# Design review: a nanobody against a Devosia cytochrome c domain protein

Target, a cytochrome c domain-containing protein from Devosia epidermidihirudinis: MPSFVIASTTAYAEDNLPSASFTAAQAQRGHDQYRRNCLDCHGENLDDGEFGGAPLRGNSFRSKWFDSNADFLFDYMQAAMPPDRPGTLSDATYADILAYVLSRNNVAAGSAELPSNFDALAELMIRQ

Starting nanobody (VHH): QVQLQESGGGLVQPGGSLRLSCAASGSTSGIRVSGWYRQDPGKGRELVALIFYHGQTVYAGSVKGRFTISRDNAKNTVYLEMSSLKPEDTAVYYCNANYRESGRSLQIFWGQGTQVTVSS

This is the structural model for those sequences.
Amino acid sequence: MPSFVIASTTAYAEDNLPSASFTAAQAQRGHDQYRRNCLDCHGENLDDGEFGGAPLRGNSFRSKWFDSNADFLFDYMQAAMPPDRPGTLSDATYADILAYVLSRNNVAAGSAELPSNFDALAELMIRQ
Amino acid sequence: QVQLQESGGGLVQPGGSLRLSCAASGSTSGIRVSGWYRQDPGKGRELVALIFYHGQTVYAGSVKGRFTISRDNAKNTVYLEMSSLKPEDTAVYYCNANYRESGRSLQIFWGQGTQVTVSS
């Protein structure tokens, strides 16, 4: 019987997984990458973009992605964005962009960077 | 390596239904996301639906309520059930899969595409 399963259960309850956090420096890098890769479709205000992209902030965005594990949105970004070349940015770049988007959705910066690997992201919840 | 094979496309009247299948073969355990995209002539591919490793789904607004994505893990097959079809649903439909093993680069696999034509 695998004892490592018990260790995982004692570390976190599902409702009490740590919240995703990022550093201010990471969000700044994410802003730079957002301008390079995302701006044309989502706009400077992340609110649907003048160019037809879905909103990256506000109620419709949060209803899809908040209160769920961070790897869900990370996987979505890699599967779908940018729409002409999905999955072509580095893991670190997707994580930096995600940090920027979270910073624009009232998630406070902290002392640890948002990780760029799916195993670590699966253990974090996106919350305000 | 993952190989994807679509089937189930065809000609259908408006209001009709089709079921597309995407059979995956090879090393499928690393698939994180599977999905369907469609492409009109002269345009880029458009996301239709995604199904995530843990079963959550995402739909384009234009198909929500009419299309259903699902997965049969025993057959390694992803389905797109399309109902209430409209002429604007006419496109080549592609399945894809985002594949990753821990510590490795993302790989994206695409099927060959299957034509769906909705006309009277």
């Amino acid at each position: 019987m695998p004892s490592f399963v018990i260790a995982s259960t004692t570390a976190y309850a599902e409702d009490n997984l740590p919240s995703a956090s990022f550093t201010a420096a990471q969000a700044q890098r994410g802003h730079d990458q957002y301008r390079r890769n995302c701006l044309d479709c989502h706009g400077e205000n992340l609110d649907d973009g003048e160019f037809g992209g879905a909103p990256l902030r506000g109620n419709s965005f949060r209803s899809k992605w908040f209160d769920s594990n961070a790897d869900f949105l990370f996987d979505y970004m890699q599967a779908a964005m940018p729409p002409d070349r999905p999955g072509t940015l580095s893991d670190a770049t997707y994580a930096d962009i995600l940090a920027y988007v979270l910073s624009r959705n009232n998630v406070a910066a902290g002392s640890a960077e948002l990780p760029s690997n799916f195993d670590a992201l699966a253990e974090l919840m996106i919350r305000q | 390596q993952v190989q994807l094979q679509e089937s189930g496309g065809g000609l259908v009247q408006p209001g009709g239904s089709l079921r597309l299948s995407c059979a995956a073969s090879g090393s499928t355990s690393g698939i994180r996301v599977s999905g369907w995209y469609r492409q009109d002539p002269g345009k880029g591919r458009e996301l239709v639906a995604l199904i995530f490793y843990h079963g959550q789904t995402v739909y384009a607004g234009s198909v929500k309520g009419r299309f259903t994505i699902s997965r049969d893990n025993a057959k390694n097959t992803v389905y797109l059930e399309m109902s209430s079809l409209k002429p604007e649903d006419t496109a080549v439909y592609y399945c894809n899969a985002n594949y990753r093993e821990s510590g490795r680069s993302l790989q994206i696999f695409w099927g060959q595409g299957t034509q769906v034509t909705v006309s009277s």

The site was mostly helical. Target residues F72, Y76 and A79 offered a largely nonpolar surface to the binder's CDR2, while the acidic D71 and D75 faced CDR1. CDR3 reached across target Q78, G87, D91, F118 and D119. Residues are numbered sequentially along each chain, not by an antibody scheme.

All structures and effects on binding described here were computed, and none was measured.

## 1. F52K/N98D

Binder F52 lay against target F72, D75 and Y76, while binder N98 hydrogen-bonded to the backbone of target Q78 and touched A79. The pair was predicted to impair binding severely, so the starting design remained the running best. The variant could not be placed reliably on the target. Burying new charges was a plausible cost, though neither mutation was tested alone.

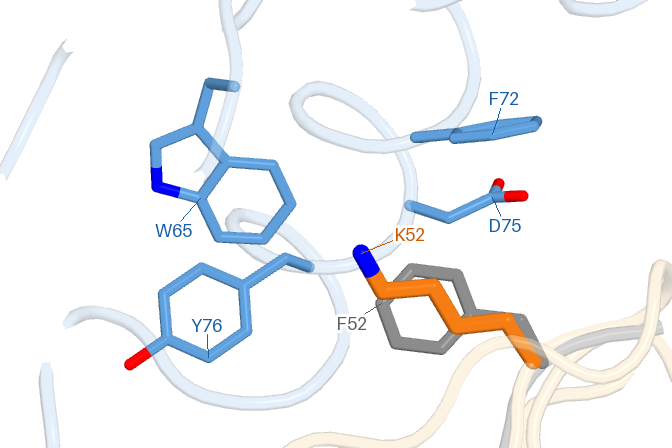
F52K laid onto the earlier design's pose, with the old side chain gray, the new one orange, and target W65, F72, D75 and Y76 blue. These views use one predicted model apiece and draw its polar contacts as dashes; the text counts only contacts that most of the models share.

## 2. V58E/R100Q

In CDR2, V58 touched target Y76. In CDR3, R100 formed a salt bridge with target D91, hydrogen-bonded to Q78 and rested on F118. This variant was predicted to improve binding greatly and became the running best, carrying both mutations forward.

Binder E58 kept the Y76 contact and added packing and a salt bridge with target K64. Binder Q100 stayed on F118 and hydrogen-bonded to D91, giving up the bond to Q78. The new charge pair offered an attractive explanation, but the contributions of the two mutations could not be separated.

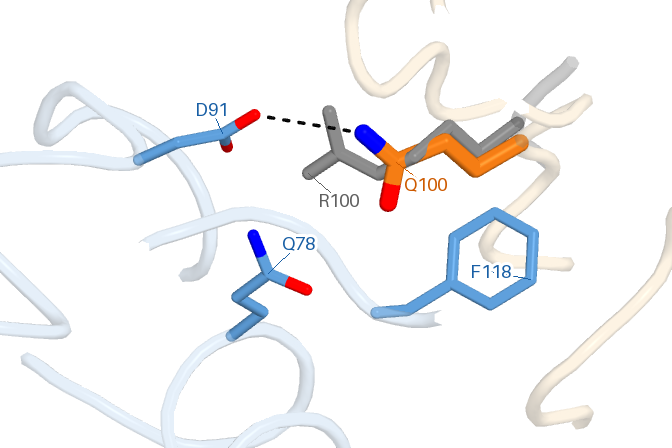
R100Q beside target Q78, D91 and F118.

## 3. Q100D

Binder Q100 hydrogen-bonded to target D91 and leaned on F118. Aspartate here was predicted to destabilize the complex and was not kept. It preserved the F118 contact but lost the bond to D91. Binder S102 also lost its bond to target D119, although binder L47 gained contact with target A80. An acid probably sat poorly near the target's own D91.

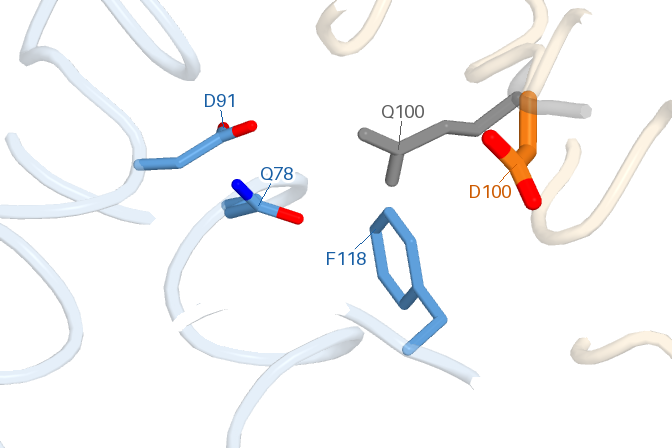
Q100D with target Q78, D91 and F118.

## 4. Y53R

In the running best, binder Y53 hydrogen-bonded to target D71 and lay against F72. The mutation was predicted to impair binding, and tyrosine stayed. Arginine made a salt bridge with D71 but no longer touched F72, suggesting that the charge pair did not repay the lost aromatic packing.

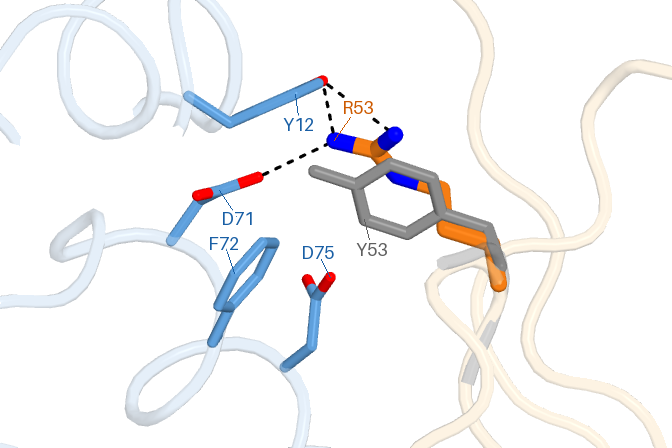
Y53R near target Y12, D71, F72 and D75.

## 5. E58D/L106N

Binder E58 contacted target K64 and Y76, pairing with the lysine's charge, and binder L106 rested on target Q78. Together the mutations were predicted to destabilize the complex, and both were dropped. D58 retained the salt bridge without the packing, while N106 still touched Q78. Glutamate's extra methylene may have mattered, though the more polar side chain at 106 could also have contributed.

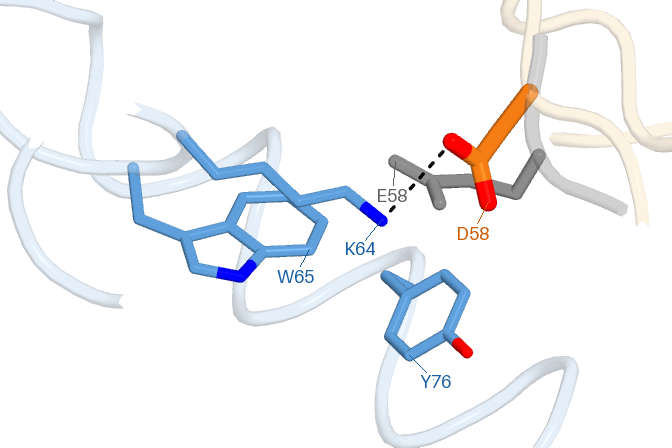
E58D with target K64, W65 and Y76.

## 6. F52L

At this stage, F52 in CDR2 sat against target D75 and Y76. Leucine was predicted to stabilize the complex substantially, and F52L joined V58E/R100Q in the running best.

L52 contacted target W65 and F72 instead, and binder E58 also gained contact with W65. The smaller, branched side chain probably fitted among the target's aromatic rings better than a rigid phenyl group, while keeping the position hydrophobic.

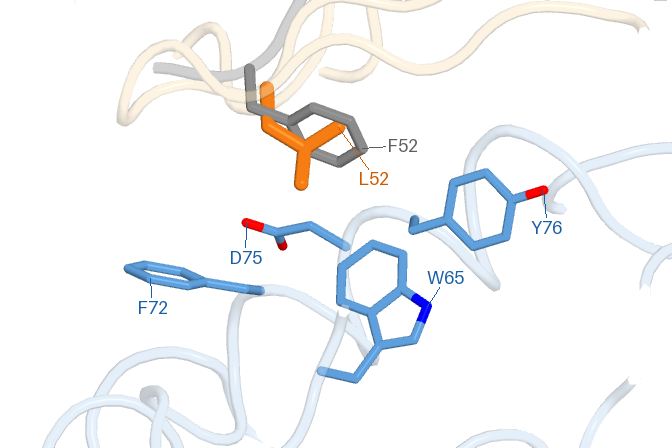
F52L among target W65, F72, D75 and Y76.

## 7. R32S

R32 in CDR1 formed salt bridges with target D71 and D75 and lay along D75 and F118. Serine was predicted to impair binding sharply and was discarded. No dependable pose emerged. The likely cause was that a short, neutral side chain could replace neither arginine's reach nor its charge beside the target's acids.

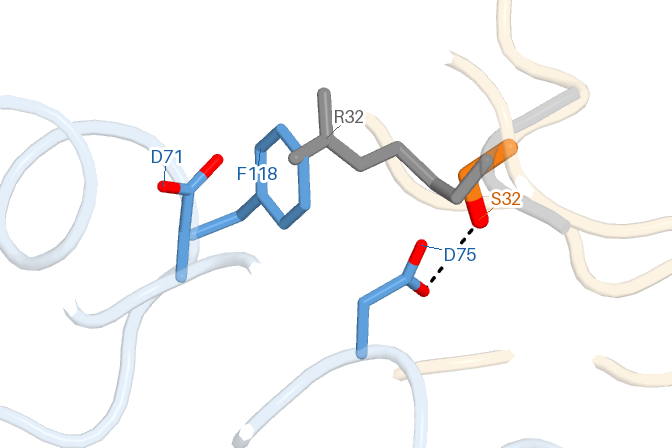
R32S with target D71, D75 and F118.

## 8. E101I

E101 in CDR3 only grazed target F118. The change to isoleucine was predicted to destabilize the complex, leaving the running best as it was. I101 made equally marginal contact with F118, so the contacts did not explain the result.

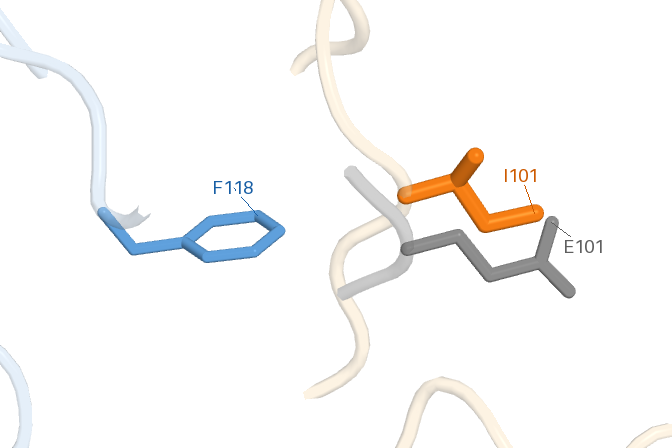
E101I near target F118.

## 9. S102E/I108Y

Within CDR3, S102 hydrogen-bonded to target D119 and I108 rested on target G87. The combination was predicted to impair binding greatly and was not retained. E102 pressed a negative charge against D119. Y108 kept the G87 contact and added hydrogen bonds to the backbone of target Q78 and G87, while binder L106 lost its own contact with G87. Repulsion may have outweighed the new bonds, but the bulky tyrosine could also have disturbed the loop.

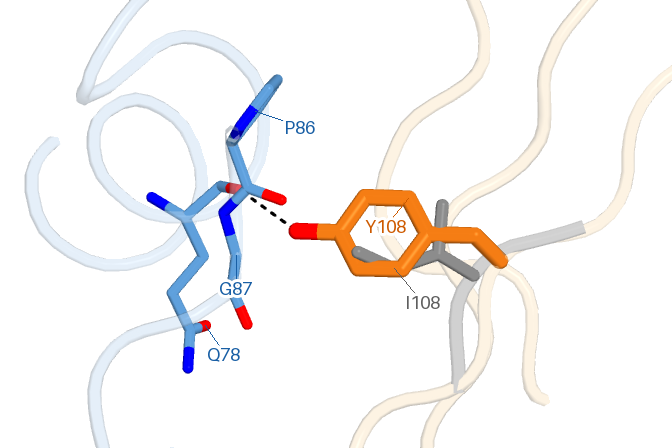
I108Y beside target Q78, P86 and G87.

## 10. L50I/I108F

Binder L50 touched target Y76 and A79, and binder I108 touched target G87. This pair was predicted to destabilize the complex and was set aside. I50 reached Y76 but not A79, and F108 stayed on G87. Elsewhere in the binder, L52 gained contact with target Y76, but N98 lost its bond to the Q78 backbone and L106 left G87. Since both substitutions were hydrophobic, altered shape at one or both positions was the likelier problem.

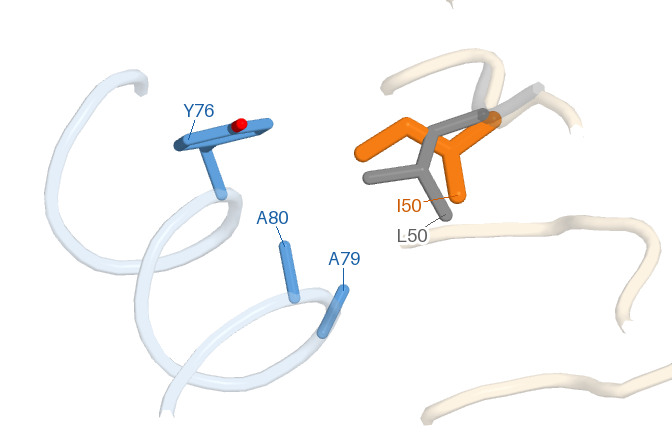
L50I with target Y76, A79 and A80.

## 11. V33E/E58Y

V33 in CDR1 sat against target D75 and A79. Binder E58 lay along target K64, W65 and Y76 and formed a salt bridge with K64. The variant was predicted to impair binding severely, and neither mutation was kept. Its placement was too uncertain to assign contacts. An acid beside D75 and the removal of K64's charge partner were both plausible causes.

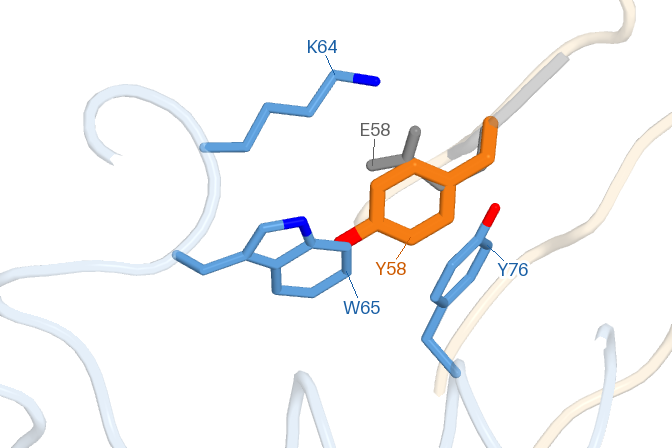
E58Y laid onto the earlier design's pose, with target K64, W65 and Y76.

## 12. Q100N

Binder Q100 hydrogen-bonded to target D91 and contacted F118. Shortening it to asparagine was predicted to leave binding about unchanged, and the running best kept glutamine. N100 touched F118 without bonding to D91, so that bond appeared dispensable. Because asparagine and aspartate are similar in size, this also pointed to charge as the trouble with Q100D.

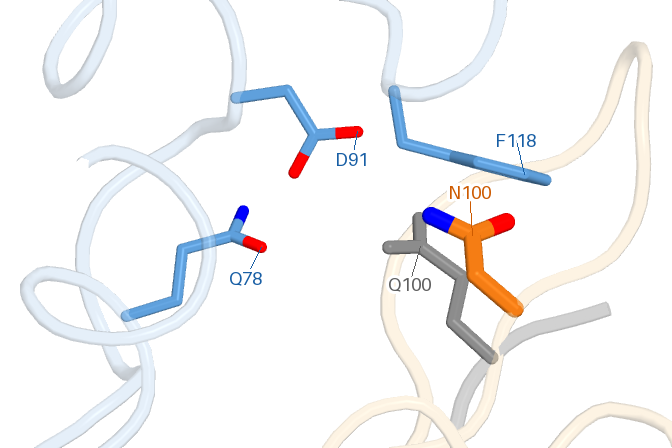
Q100N beside target Q78, D91 and F118.

## 13. H54Y

H54 in CDR2 rested against target F72. Tyrosine was predicted to impair binding and was not adopted. It also touched F72, leaving no clear explanation in the contacts.

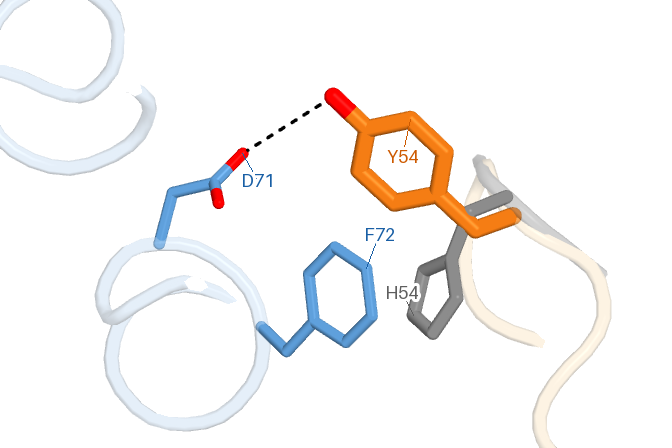
H54Y near target D71 and F72.

## 14. L106G/I108V

Binder L106 covered target Q78 and G87, and binder I108 also met G87. Trimming both was predicted to destabilize the complex greatly, so the longer side chains stayed. G106 only brushed target D91, and V108 scarcely reached P86 and G87, although binder W110 gained contact with P86. Lost packing probably contributed, and glycine may also have made CDR3 more flexible.

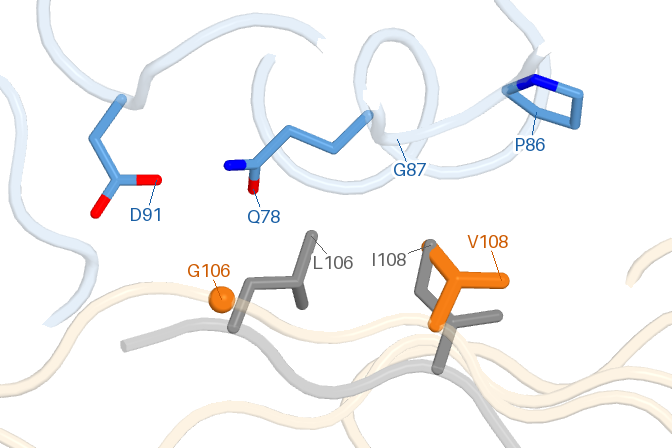
L106G/I108V with target Q78, P86, G87 and D91.

## 15. V33N

Binder V33 fitted against target D75 and A79. Asparagine was predicted to impair binding by a wide margin and was rejected. N33 still touched D75 and added a hydrogen bond to its backbone, but lost A79. Packing also disappeared between binder R32, L52 and E58 and target D75, F72 and W65, respectively. Valine's compact nonpolar shape seemed to help seat both CDR1 and CDR2, a role the new bond did not fill.

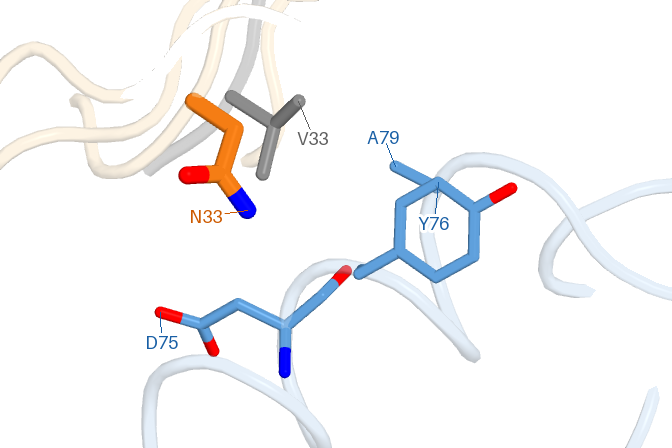
V33N beside target D75, Y76 and A79.

## 16. H54F

Binder H54 had target F72 as its packing partner. Phenylalanine was predicted to destabilize the complex, and histidine remained. The F72 contact persisted, as it had with tyrosine. Histidine's smaller ring or its ring nitrogens may have suited the position, but the contacts did not show why.

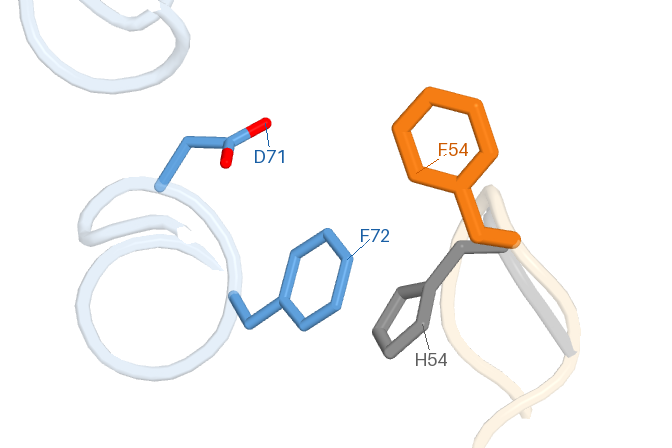
H54F with target D71 and F72.

## 17. L50E/S102T

Binder L50 lay on target Y76 and A79, while binder S102 hydrogen-bonded to target D119. The two mutations were predicted to impair binding heavily and were not carried forward. The model gave no reliable arrangement of the complex. A carboxylate on a nonpolar surface seemed a likelier cause than threonine, which retains a hydroxyl, but neither was isolated.

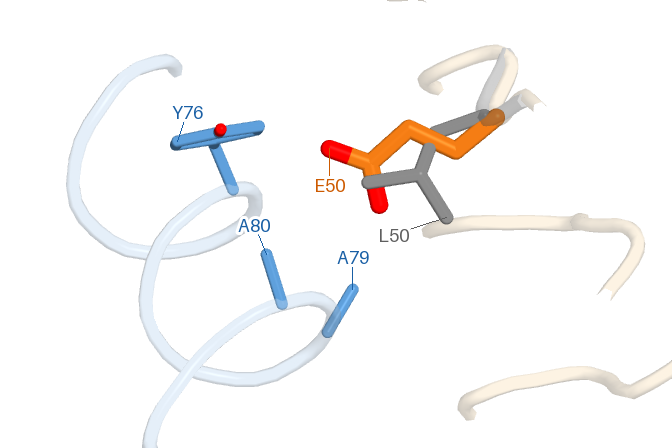
L50E laid onto the earlier design's pose, with target Y76, A79 and A80.

## 18. L50F/S102D

The same binder positions changed again: L50, which touched target Y76 and A79, and S102, which bonded to target D119. This variant was predicted to destabilize the complex greatly, and the running best stood. F50 extended its contacts to target A80, while D102 brought a like charge close to D119. Binder L52 gained target D75 and Y76, but binder E58 lost W65 and binder N98 lost A79. Repulsion, as suspected for S102E, or displacement by the larger ring could have been responsible.

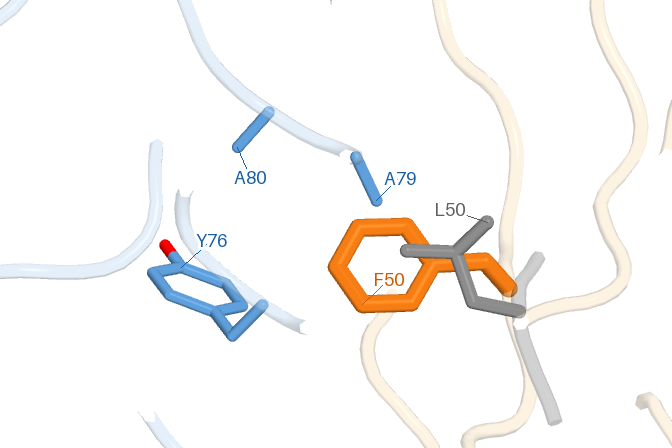
L50F beside target Y76, A79 and A80.

## The final design

The overall best was F52L/V58E/R100Q: QVQLQESGGGLVQPGGSLRLSCAASGSTSGIRVSGWYRQDPGKGRELVALILYHGQTEYAGSVKGRFTISRDNAKNTVYLEMSSLKPEDTAVYYCNANYQESGRSLQIFWGQGTQVTVSS

It was predicted to improve binding greatly over the starting nanobody, and its interface was modelled with confidence.

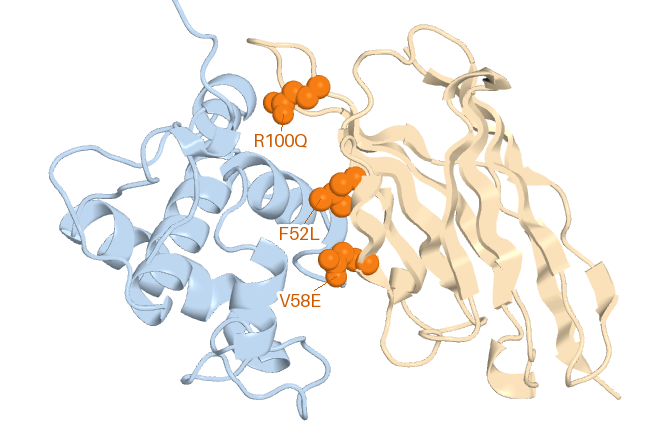
The final complex, with the target pale blue, the binder pale orange, and the side chains changed by F52L/V58E/R100Q as orange spheres.

## What this target wants from a binder

The predictions favored aliphatic side chains of the appropriate shape against target W65, F72, Y76 and A79: valine at binder position 33 and leucines at 50 and 52. The evidence was clearest at 33 and 52, where single mutations had large effects, whereas position 50 changed only in pairs. Near target F72, binder Y53 was preferred to arginine, and H54 to larger aromatic rings.

Around that patch, the predictions favored complementary charges, with binder R32 facing target D71 and D75 and binder E58 facing target K64. Glutamate also supplied packing, although its benefit was never isolated. Near target D91 and D119, neutral polar residues fared best: glutamine or asparagine at binder position 100 and, on the evidence of paired mutations, serine at 102. The best design also kept binder L106 and I108 against target G87, with binder Y37 and N98 hydrogen-bonding to the backbone of target A79 and Q78, respectively.

The computed results argued against acids at binder positions 100 and 102, polar or charged groups on the nonpolar patch, and shortening 106 and 108 together. An added hydrogen bond or salt bridge was not enough to improve predicted binding when existing packing was lost with it.